# Mutating a minibinder against HypA

A phenylalanine just inside the N-terminus of the hydrogenase maturation factor HypA offers its ring to a 66-residue minibinder. Around it lie methionines and leucines, with charged side chains at the rim. All structures and outcomes here are computed, so however reasonable they look, none has been measured.

Target sequence: MHEFSFALNIFRVAEATAKKHNAKKITEVLLEIGELTLIVPHLLQRSFEMATKGSIAEGAKLTILITPGKVKCRECNKTSPVTITKEAQLTGLQLFDCFHCGSNNTEIIEGKKANVKNIKIQE

Starting binder: QNKIDEEMLELFIKPFMEFRDFYTEEEFAEELADFYVELNNIDPEEREEFYEEFLELFKEEKKKLQ

Structure prediction before any mutation:
């Protein structure tokens, strides 16, 4: 489970960025979160609210954009989407078959990252 | 004394059943204890005490739903 630790990291990044710009308040934080992280958005929202209490980020709007998972096939070199099934979750989201050729020789290329995309500040 | 405050109750304890499809109670209590200890600069050795307290609070909240 990464929501709590990620909320702390988001806050630290946002605060460091705001300090560089001598900001008095952080008003919005935009996140880009891969669907394969399995981060629960509502839990992340609550975790961020708690982490930012009493700081310049208290009350900031947290916007979460979910990015899709994608694999690149090593056999046919095409990219394909992933489908998150109960079976895939039970196996830890490690193996996805190529949509085009059916090969399991694939590499996850998108959907495992979580990034701060943008921060809005107020002077 | 590091007591569980009202915000932890409102944000995580009272609504914890919303997350049951994603995390077991034990998993959630473990992570919540780590989070609480870090936020309040509590000695990590005290983490287990908060883990147990969160589990008890979850049991109490489940009783209210029955």
């Amino acid at each position: 489970m990464h929501e709590f630790s990620f909320a702390l990291n988001i806050f630290r990044v946002a605060e460091a960025t705001a300090k560089k710009h001598n900001a008095k308040k952080i008003t919005e934080v935009l996140l880009e979160i891969g669907e394969l992280t399995l981060i629960v958005p509502h839990l992340l929202q609550r975790s961020f609210e708690m982490a930012t209490k009493g700081s310049i980020a208290e009350g900031a709007k947290l916007t979460i954009l979910i990015t899709p998972g994608k694999v690149k096939c090593r056999e046919c070199n095409k990219t394909s989407p992933v489908t998150i099934t109960k079976e895939a979750q039970l196996t830890g989201l490690q193996l996805f078959d190529c949509f085009h050729c059916g090969s399991n020789n694939t590499e996850i290329i998108e959907g495992k990252k979580a990034n701060v995309k943008n921060i809005k500040i107020q002077e | 004394q590091n007591k569980i405050d009202e915000e932890m109750l409102e944000l995580f304890i009272k609504p914890f059943m919303e997350f049951r499809d994603f995390y077991t109670e034990e998993e959630f209590a473990e992570e919540l204890a780590d989070f609480y200890v870090e936020l309040n600069n509590i000695d990590p050795e005290e983490r287990e005490e908060f883990y147990e307290e969160f589990l008890e609070l979850f049991k109490e909240e489940k009783k209210k739903l029955q």

The target's Phe4 meets binder Phe12, Phe28, Glu31, Leu32 and Phe35. The binder's first helix runs past target Arg46 and Met50, the following loop covers Val40, and the second helix reaches Leu8 and Arg12. Each mutant is made from, and compared with, the best design so far, called the reference.

## 1. Glu7Tyr/Leu39His

Glu7Tyr/Leu39His makes predicted binding much weaker, and the mutant cannot be placed reliably. In the reference, binder Glu7 forms a salt bridge with target Lys53, while binder Leu39 rests against Met50 and Ala51. Losing the charge pair or putting a polar ring on that nonpolar patch could each be responsible.

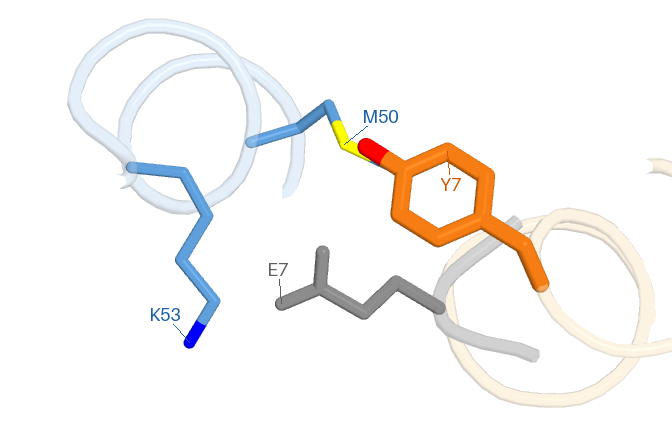
Glu7Tyr is overlaid on the reference pose, with the old side chain gray, the new one orange, and target Met50 and Lys53 blue. These views use one predicted model apiece and draw its polar contacts as dashes; the description keeps to bonds found in a majority of the models.

## 2. Pro15Ile/Lys63Ala

With Pro15Ile/Lys63Ala, predicted binding is essentially unchanged, and neither mutation is kept. Binder Pro15 touches only target Arg46, whereas isoleucine also reaches Phe4 and Met50. Position 63 has no lasting contact either way. Binder Glu31 gains hydrogen bonds to the target backbone, but binder Glu7 loses its packing and Leu11 its backbone hydrogen bond to target Arg46, so gains and losses may cancel.

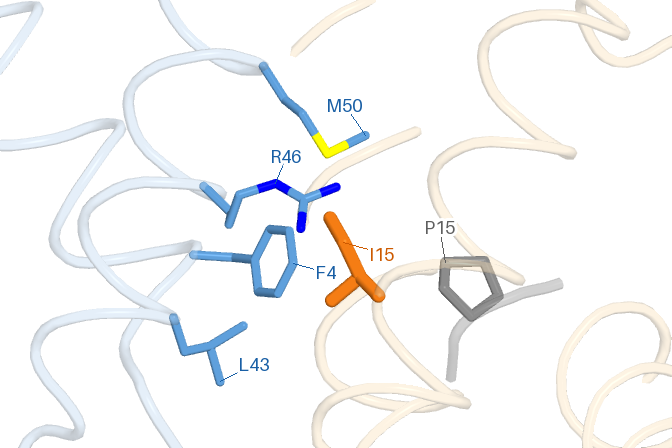
Pro15Ile is shown with target Phe4, Leu43, Arg46 and Met50, the old binder overlaid on the new pose.

## 3. Phe19Ala/Tyr23Trp

Phe19Ala/Tyr23Trp is predicted to bind far more weakly, with no dependable docking. Binder Phe19 normally lies across target Val40, His42, Leu43 and Arg46, a surface alanine is too small to cover. In the binder's loop, tryptophan adds bulk and lacks the hydroxyl with which Tyr23 can hydrogen-bond to target Glu3.

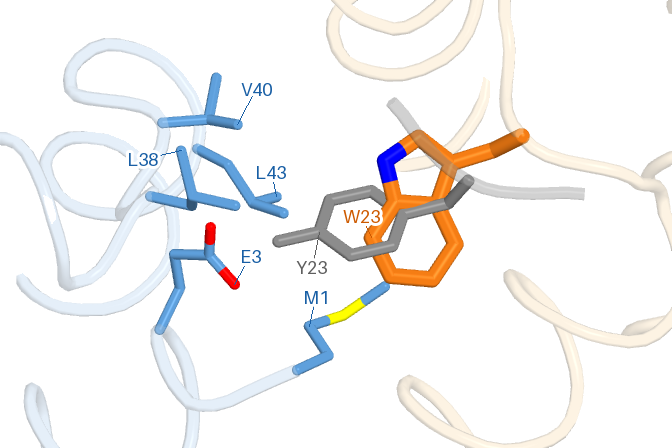
Tyr23Trp is overlaid on the reference pose beside target Met1, Glu3, Leu38, Val40 and Leu43.

## 4. Glu7Lys/Phe19Ile/Phe35Asn

Glu7Lys/Phe19Ile/Phe35Asn sharply weakens predicted binding and leaves the binder's position uncertain. Lysine brings a like charge toward target Lys53, and isoleucine removes a ring from beside target Leu43. Asparagine replaces binder Phe35, which spans target Phe4, Leu8, Ser47 and Met50, with a small polar group. Any of these could do the damage.

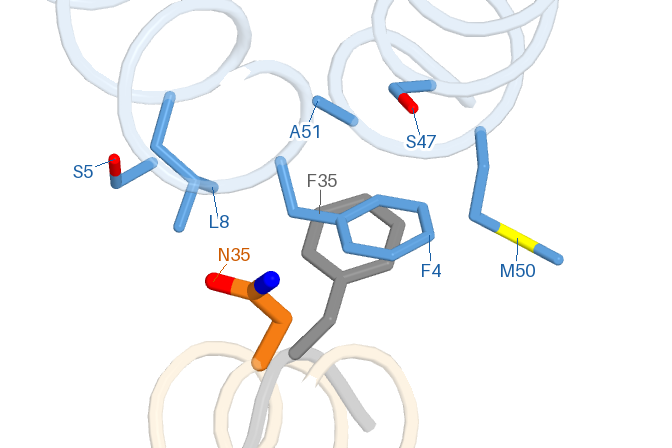
Phe35Asn is overlaid on the reference pose among target Phe4, Ser5, Leu8, Ser47, Met50 and Ala51.

## 5. Phe12Thr/Pro15Gln/Glu18Gln

For Phe12Thr/Pro15Gln/Glu18Gln, predicted binding is much weaker and no convincing complex emerges. The original residues all meet target Arg46, with binder Glu18 supplying a salt bridge that neutral glutamine cannot. Binder Phe12 also reaches target Phe4, Leu43 and Met50, so the mutant probably sacrifices hydrophobic packing too.

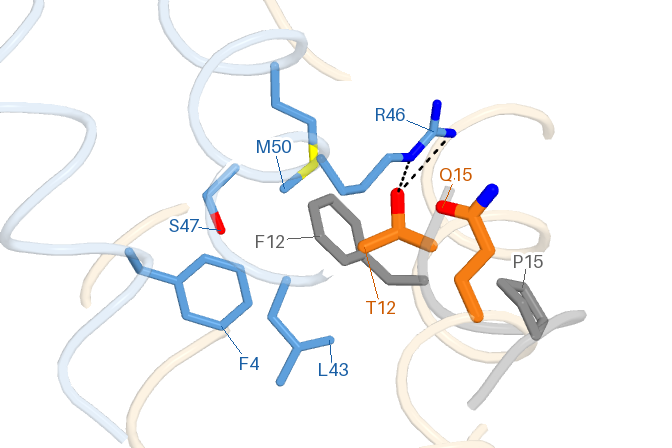
Phe12Thr and Pro15Gln appear with target Phe4, Leu43, Arg46, Ser47 and Met50.

## 6. Phe12Val/Glu18Pro

Phe12Val/Glu18Pro also gives far weaker predicted binding, without a settled orientation. Valine keeps binder position 12 hydrophobic but lacks the ring's reach. Proline removes the salt bridge to target Arg46 and may distort the first helix, so valine cannot be singled out.

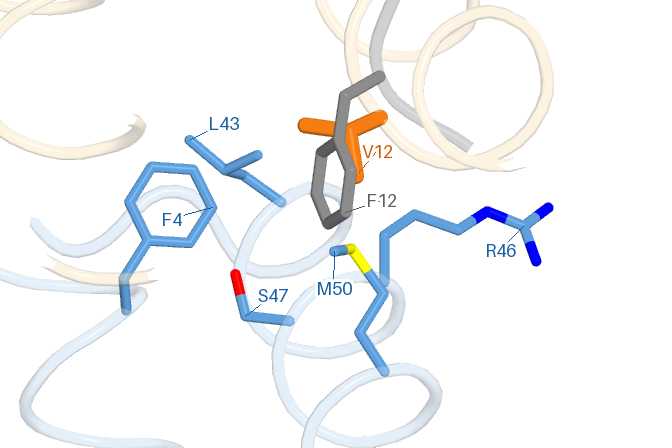
Phe12Val is drawn with target Phe4, Leu43, Arg46, Ser47 and Met50.

## 7. Leu11Glu/Phe19Trp/Leu32Ala

After Leu11Glu/Phe19Trp/Leu32Ala, modelled binding is much weaker, and the new contacts cannot be read. In the reference, binder Leu11 lies against target Arg46, Glu49 and Met50, and binder Leu32 against Phe4. Both lose hydrophobic surface, while tryptophan may crowd the space beside target His42 and Leu43.

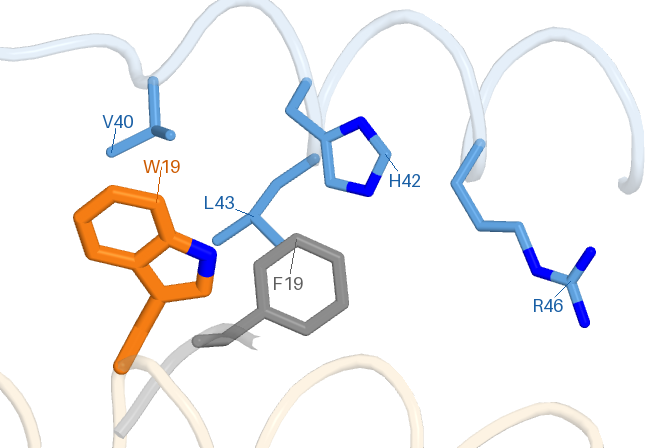
Phe19Trp is shown beside target Val40, His42, Leu43 and Arg46.

## 8. Glu31Val/Glu38Asn/Leu39Pro

Glu31Val/Glu38Asn/Leu39Pro greatly weakens predicted binding, leaving no trustworthy arrangement. All three sit in the binder's second helix. Valine replaces an acid beside target Met1 and Phe4, asparagine gives up the salt bridge to target Arg12, and proline may disrupt the helix where leucine meets target Met50 and Ala51.

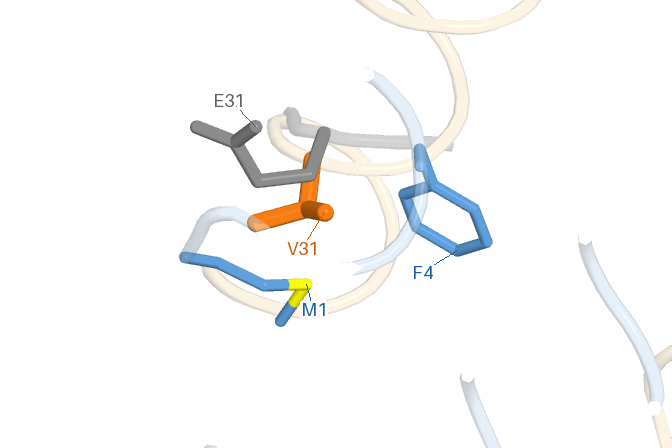
Glu31Val is overlaid on the reference pose next to target Met1 and Phe4.

## 9. Glu7Gln/Tyr23Phe/Leu32Val

Glu7Gln/Tyr23Phe/Leu32Val is computed to bind much more weakly and finds no clear seat on the target. Each mutation is conservative, yet each removes something: the charge facing target Lys53, the hydroxyl facing Glu3, or some bulk against Phe4. Small losses may add up.

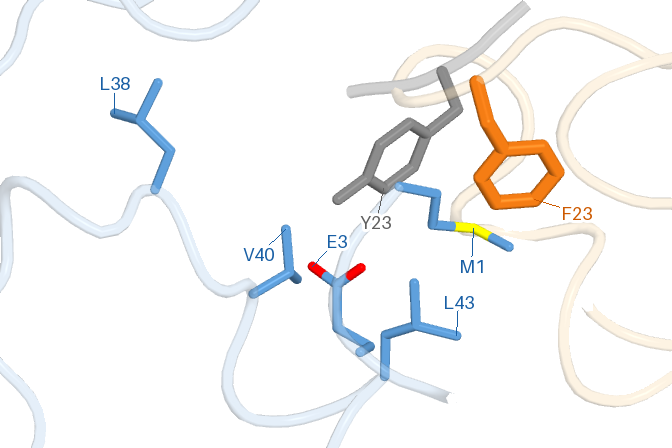
Tyr23Phe appears with target Met1, Glu3, Leu38, Val40 and Leu43.

## 10. Phe12Val/Pro15Tyr/Phe35Tyr

With Phe12Val/Pro15Tyr/Phe35Tyr, predicted binding is far weaker and the interface is unresolved. Binder Phe12 and Phe35 both bridge target Phe4 and Met50 in the reference. Shrinking one and adding a hydroxyl to the other may spoil that nonpolar centre, and tyrosine at position 15 could crowd target Arg46.

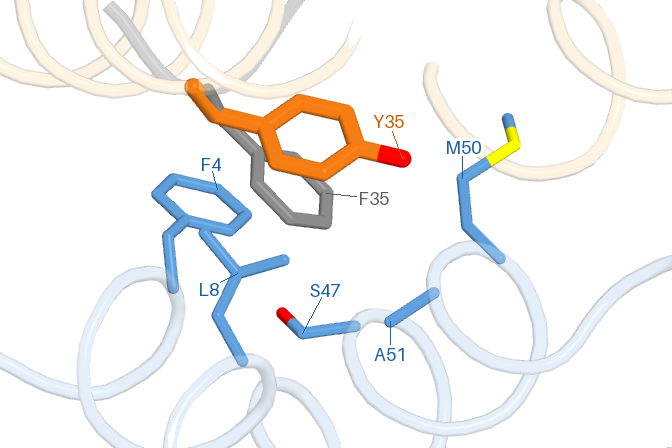
Phe35Tyr is overlaid on the reference pose with target Phe4, Leu8, Ser47, Met50 and Ala51.

## 11. Ile13Leu/Leu39Ile

Ile13Leu/Leu39Ile yields much weaker predicted binding, with no reliable placement. Binder Ile13 has no persistent target contact, and Leu39 touches target Met50 and Ala51. These swaps alter only side-chain branching, and the contacts do not explain so large an effect.

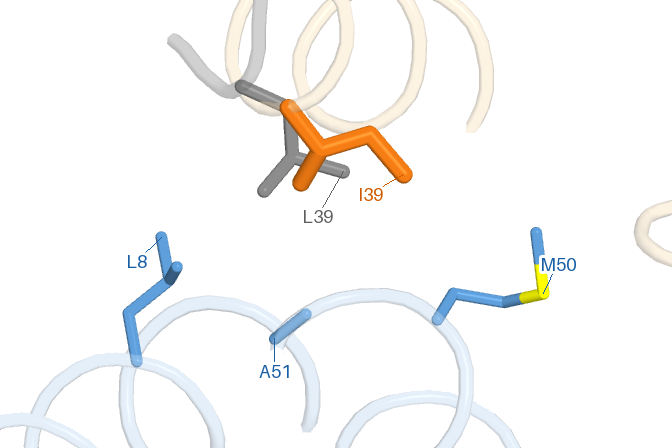
Leu39Ile is drawn beside target Leu8, Met50 and Ala51.

## 12. Tyr23Phe/Glu31Leu

Tyr23Phe/Glu31Leu leaves predicted binding far weaker and the complex poorly defined, so the starting design remains the reference. The hydrogen bond to target Glu3 is again forfeited, and leucine removes the acid beside target Met1 and Phe4. This corner may need polar partners, though neither mutation is tested alone.

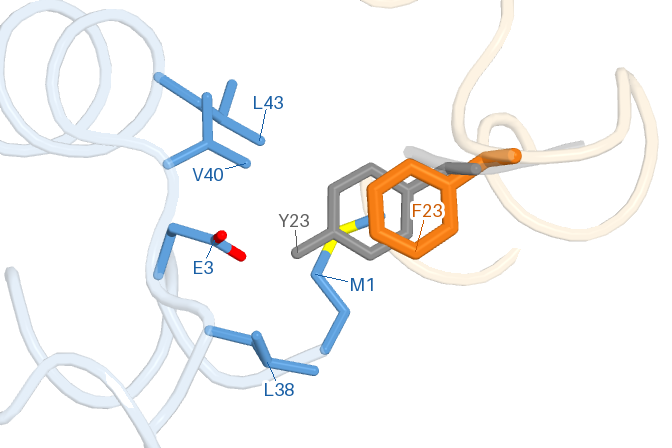
Tyr23Phe is overlaid on the reference pose near target Met1, Glu3, Leu38, Val40 and Leu43.

## 13. Pro15Ile/Glu31Asp

Pro15Ile/Glu31Asp makes predicted binding much stronger and becomes the reference. Binder Ile15 again reaches target Phe4, Arg46 and Met50. Where Glu31 simply leans on target Met1 and Phe4, Asp31 also touches His2 and hydrogen-bonds to the backbone of Glu3, Phe4 and Ser5, and to the Ser5 side chain.

The shorter acid appears to cap the start of the target helix, where backbone amides lack partners, despite the like charge of nearby Glu3. Pro15Ile brought no net gain alongside Lys63Ala, which points to Asp31, although it may depend on the isoleucine.

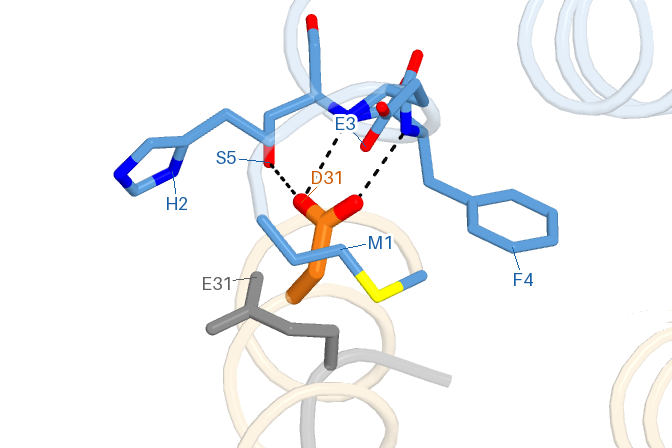
Glu31Asp is shown with target Met1, His2, Glu3, Phe4 and Ser5.

## 14. Phe12Val/Phe22Ile/Tyr23Leu

Against the new reference, Phe12Val/Phe22Ile/Tyr23Leu has much weaker predicted binding. Binder Val12 keeps target Met50 but loses Phe4, while binder Ile22 still meets Val40. Binder Leu23 retains only target Met1, giving up Val40, Leu43 and the hydrogen bond to Glu3. The lost rings at positions 12 and 23 are the likeliest causes.

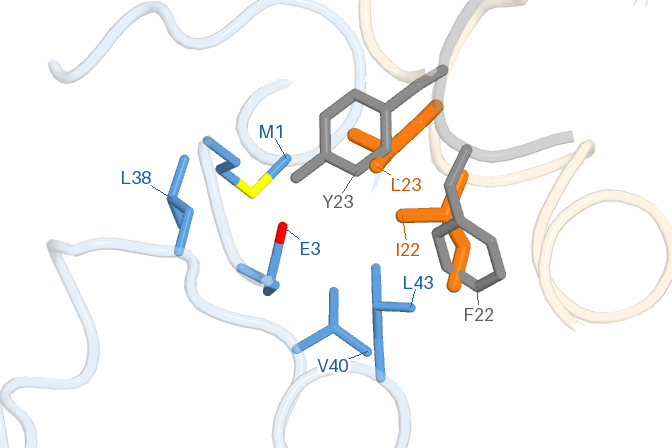
Tyr23Leu and Phe22Ile appear with target Met1, Glu3, Leu38, Val40 and Leu43.

## 15. Leu11Glu/Leu32Ala/Leu39Tyr

For Leu11Glu/Leu32Ala/Leu39Tyr, predicted binding is stronger, and all three mutations carry forward. Binder Glu11 stays against target Met50 and adds a salt bridge to Lys53, a plausible source of the gain. Binder Ala32 and Tyr39 keep their predecessors' contacts with target Phe4 and Leu8, respectively. Binder Phe28 regains target Phe4, while binder Met8 leaves Met50.

Leu11Glu and Leu32Ala also occur in mutant 7, which casts suspicion on Phe19Trp there, though the background differs.

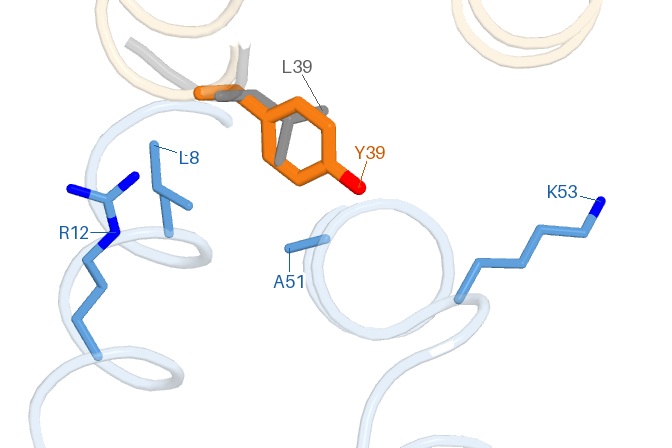
Leu39Tyr is drawn with target Leu8, Arg12, Ala51 and Lys53.

## 16. Asp34Glu/Glu38Asp

Asp34Glu/Glu38Asp leaves predicted binding about the same, and the reference stands. The longer binder Glu34 settles against target Ser5, which aspartate only grazes. Binder Asp38 preserves the contact with target Leu8 and the salt bridge to Arg12, adding a backbone hydrogen bond to that arginine. This edge seems to accept either acid.

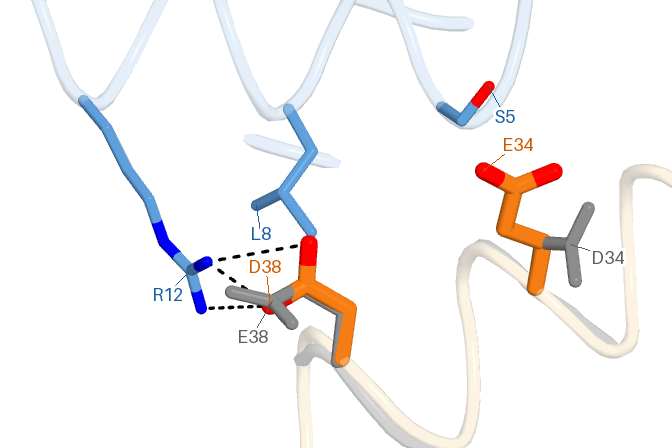
Glu38Asp and Asp34Glu are shown beside target Ser5, Leu8 and Arg12.

## 17. Glu18Val/Glu27Lys/Tyr39Glu

Glu18Val/Glu27Lys/Tyr39Glu is predicted to bind far more weakly, has no credible docked position, and is discarded. Valine cannot pair with target Arg46, and glutamate brings a charge to where binder Tyr39 covers target Leu8. Binder Glu27 only brushes target Met1, making its charge reversal harder to judge.

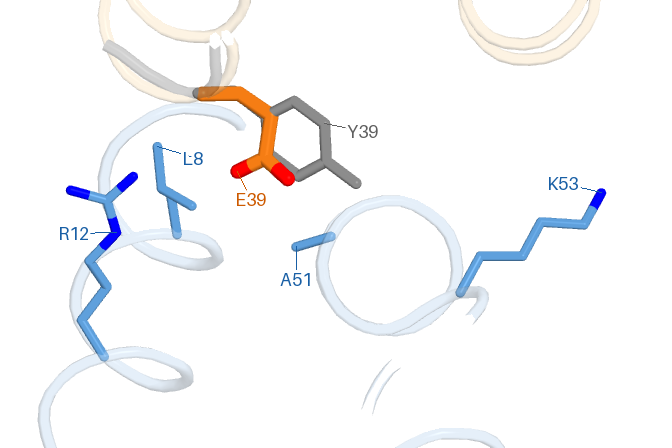
Tyr39Glu is overlaid on the reference pose with target Leu8, Arg12, Ala51 and Lys53.

## What HypA wants from a binder

The best design is mutant 15, which carries Leu11Glu/Pro15Ile/Glu31Asp/Leu32Ala/Leu39Tyr relative to the start. Its predicted binding is much stronger than the starting binder's, and its interface is modelled with confidence.

Final binder: QNKIDEEMLEEFIKIFMEFRDFYTEEEFAEDAADFYVEYNNIDPEEREEFYEEFLELFKEEKKKLQ

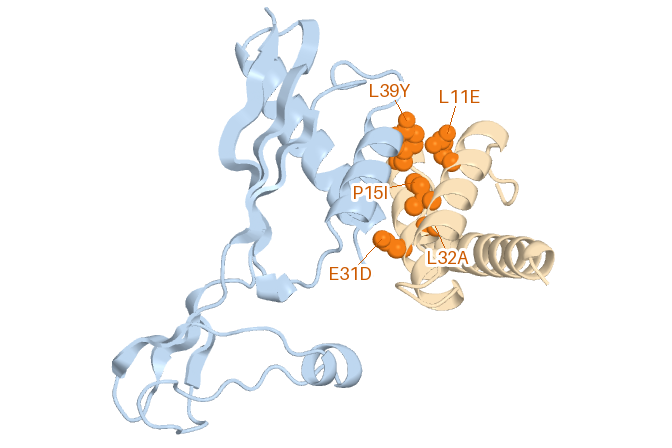
The final complex shows the target in pale blue and the binder in pale orange, with side chains that differ from the start as orange spheres.

The predictions favor a hydrophobic enclosure for target Phe4, built from binder Phe12, Ile15, Phe28 and Phe35 and extending over target Met50. Alanine can suffice at position 32. Beside this centre, binder Phe19 and Tyr23 cover target Leu43, and the tyrosine also hydrogen-bonds to Glu3. Leucine or tyrosine at binder position 39 covers target Leu8.

They also favor well-placed acids: a short aspartate at binder position 31 to cap the target's N-terminal helix, and carboxylates at 11, 18 and 38 facing target Lys53, Arg46 and Arg12, respectively.

The predictions disfavor mutants that shrink or enlarge the central aromatics, remove the Tyr23 hydroxyl, make position 31 hydrophobic, neutralize Glu18 or add prolines to the helices. Because the mutations always come in groups, these are patterns across mutants, and the cost of any single one remains an inference.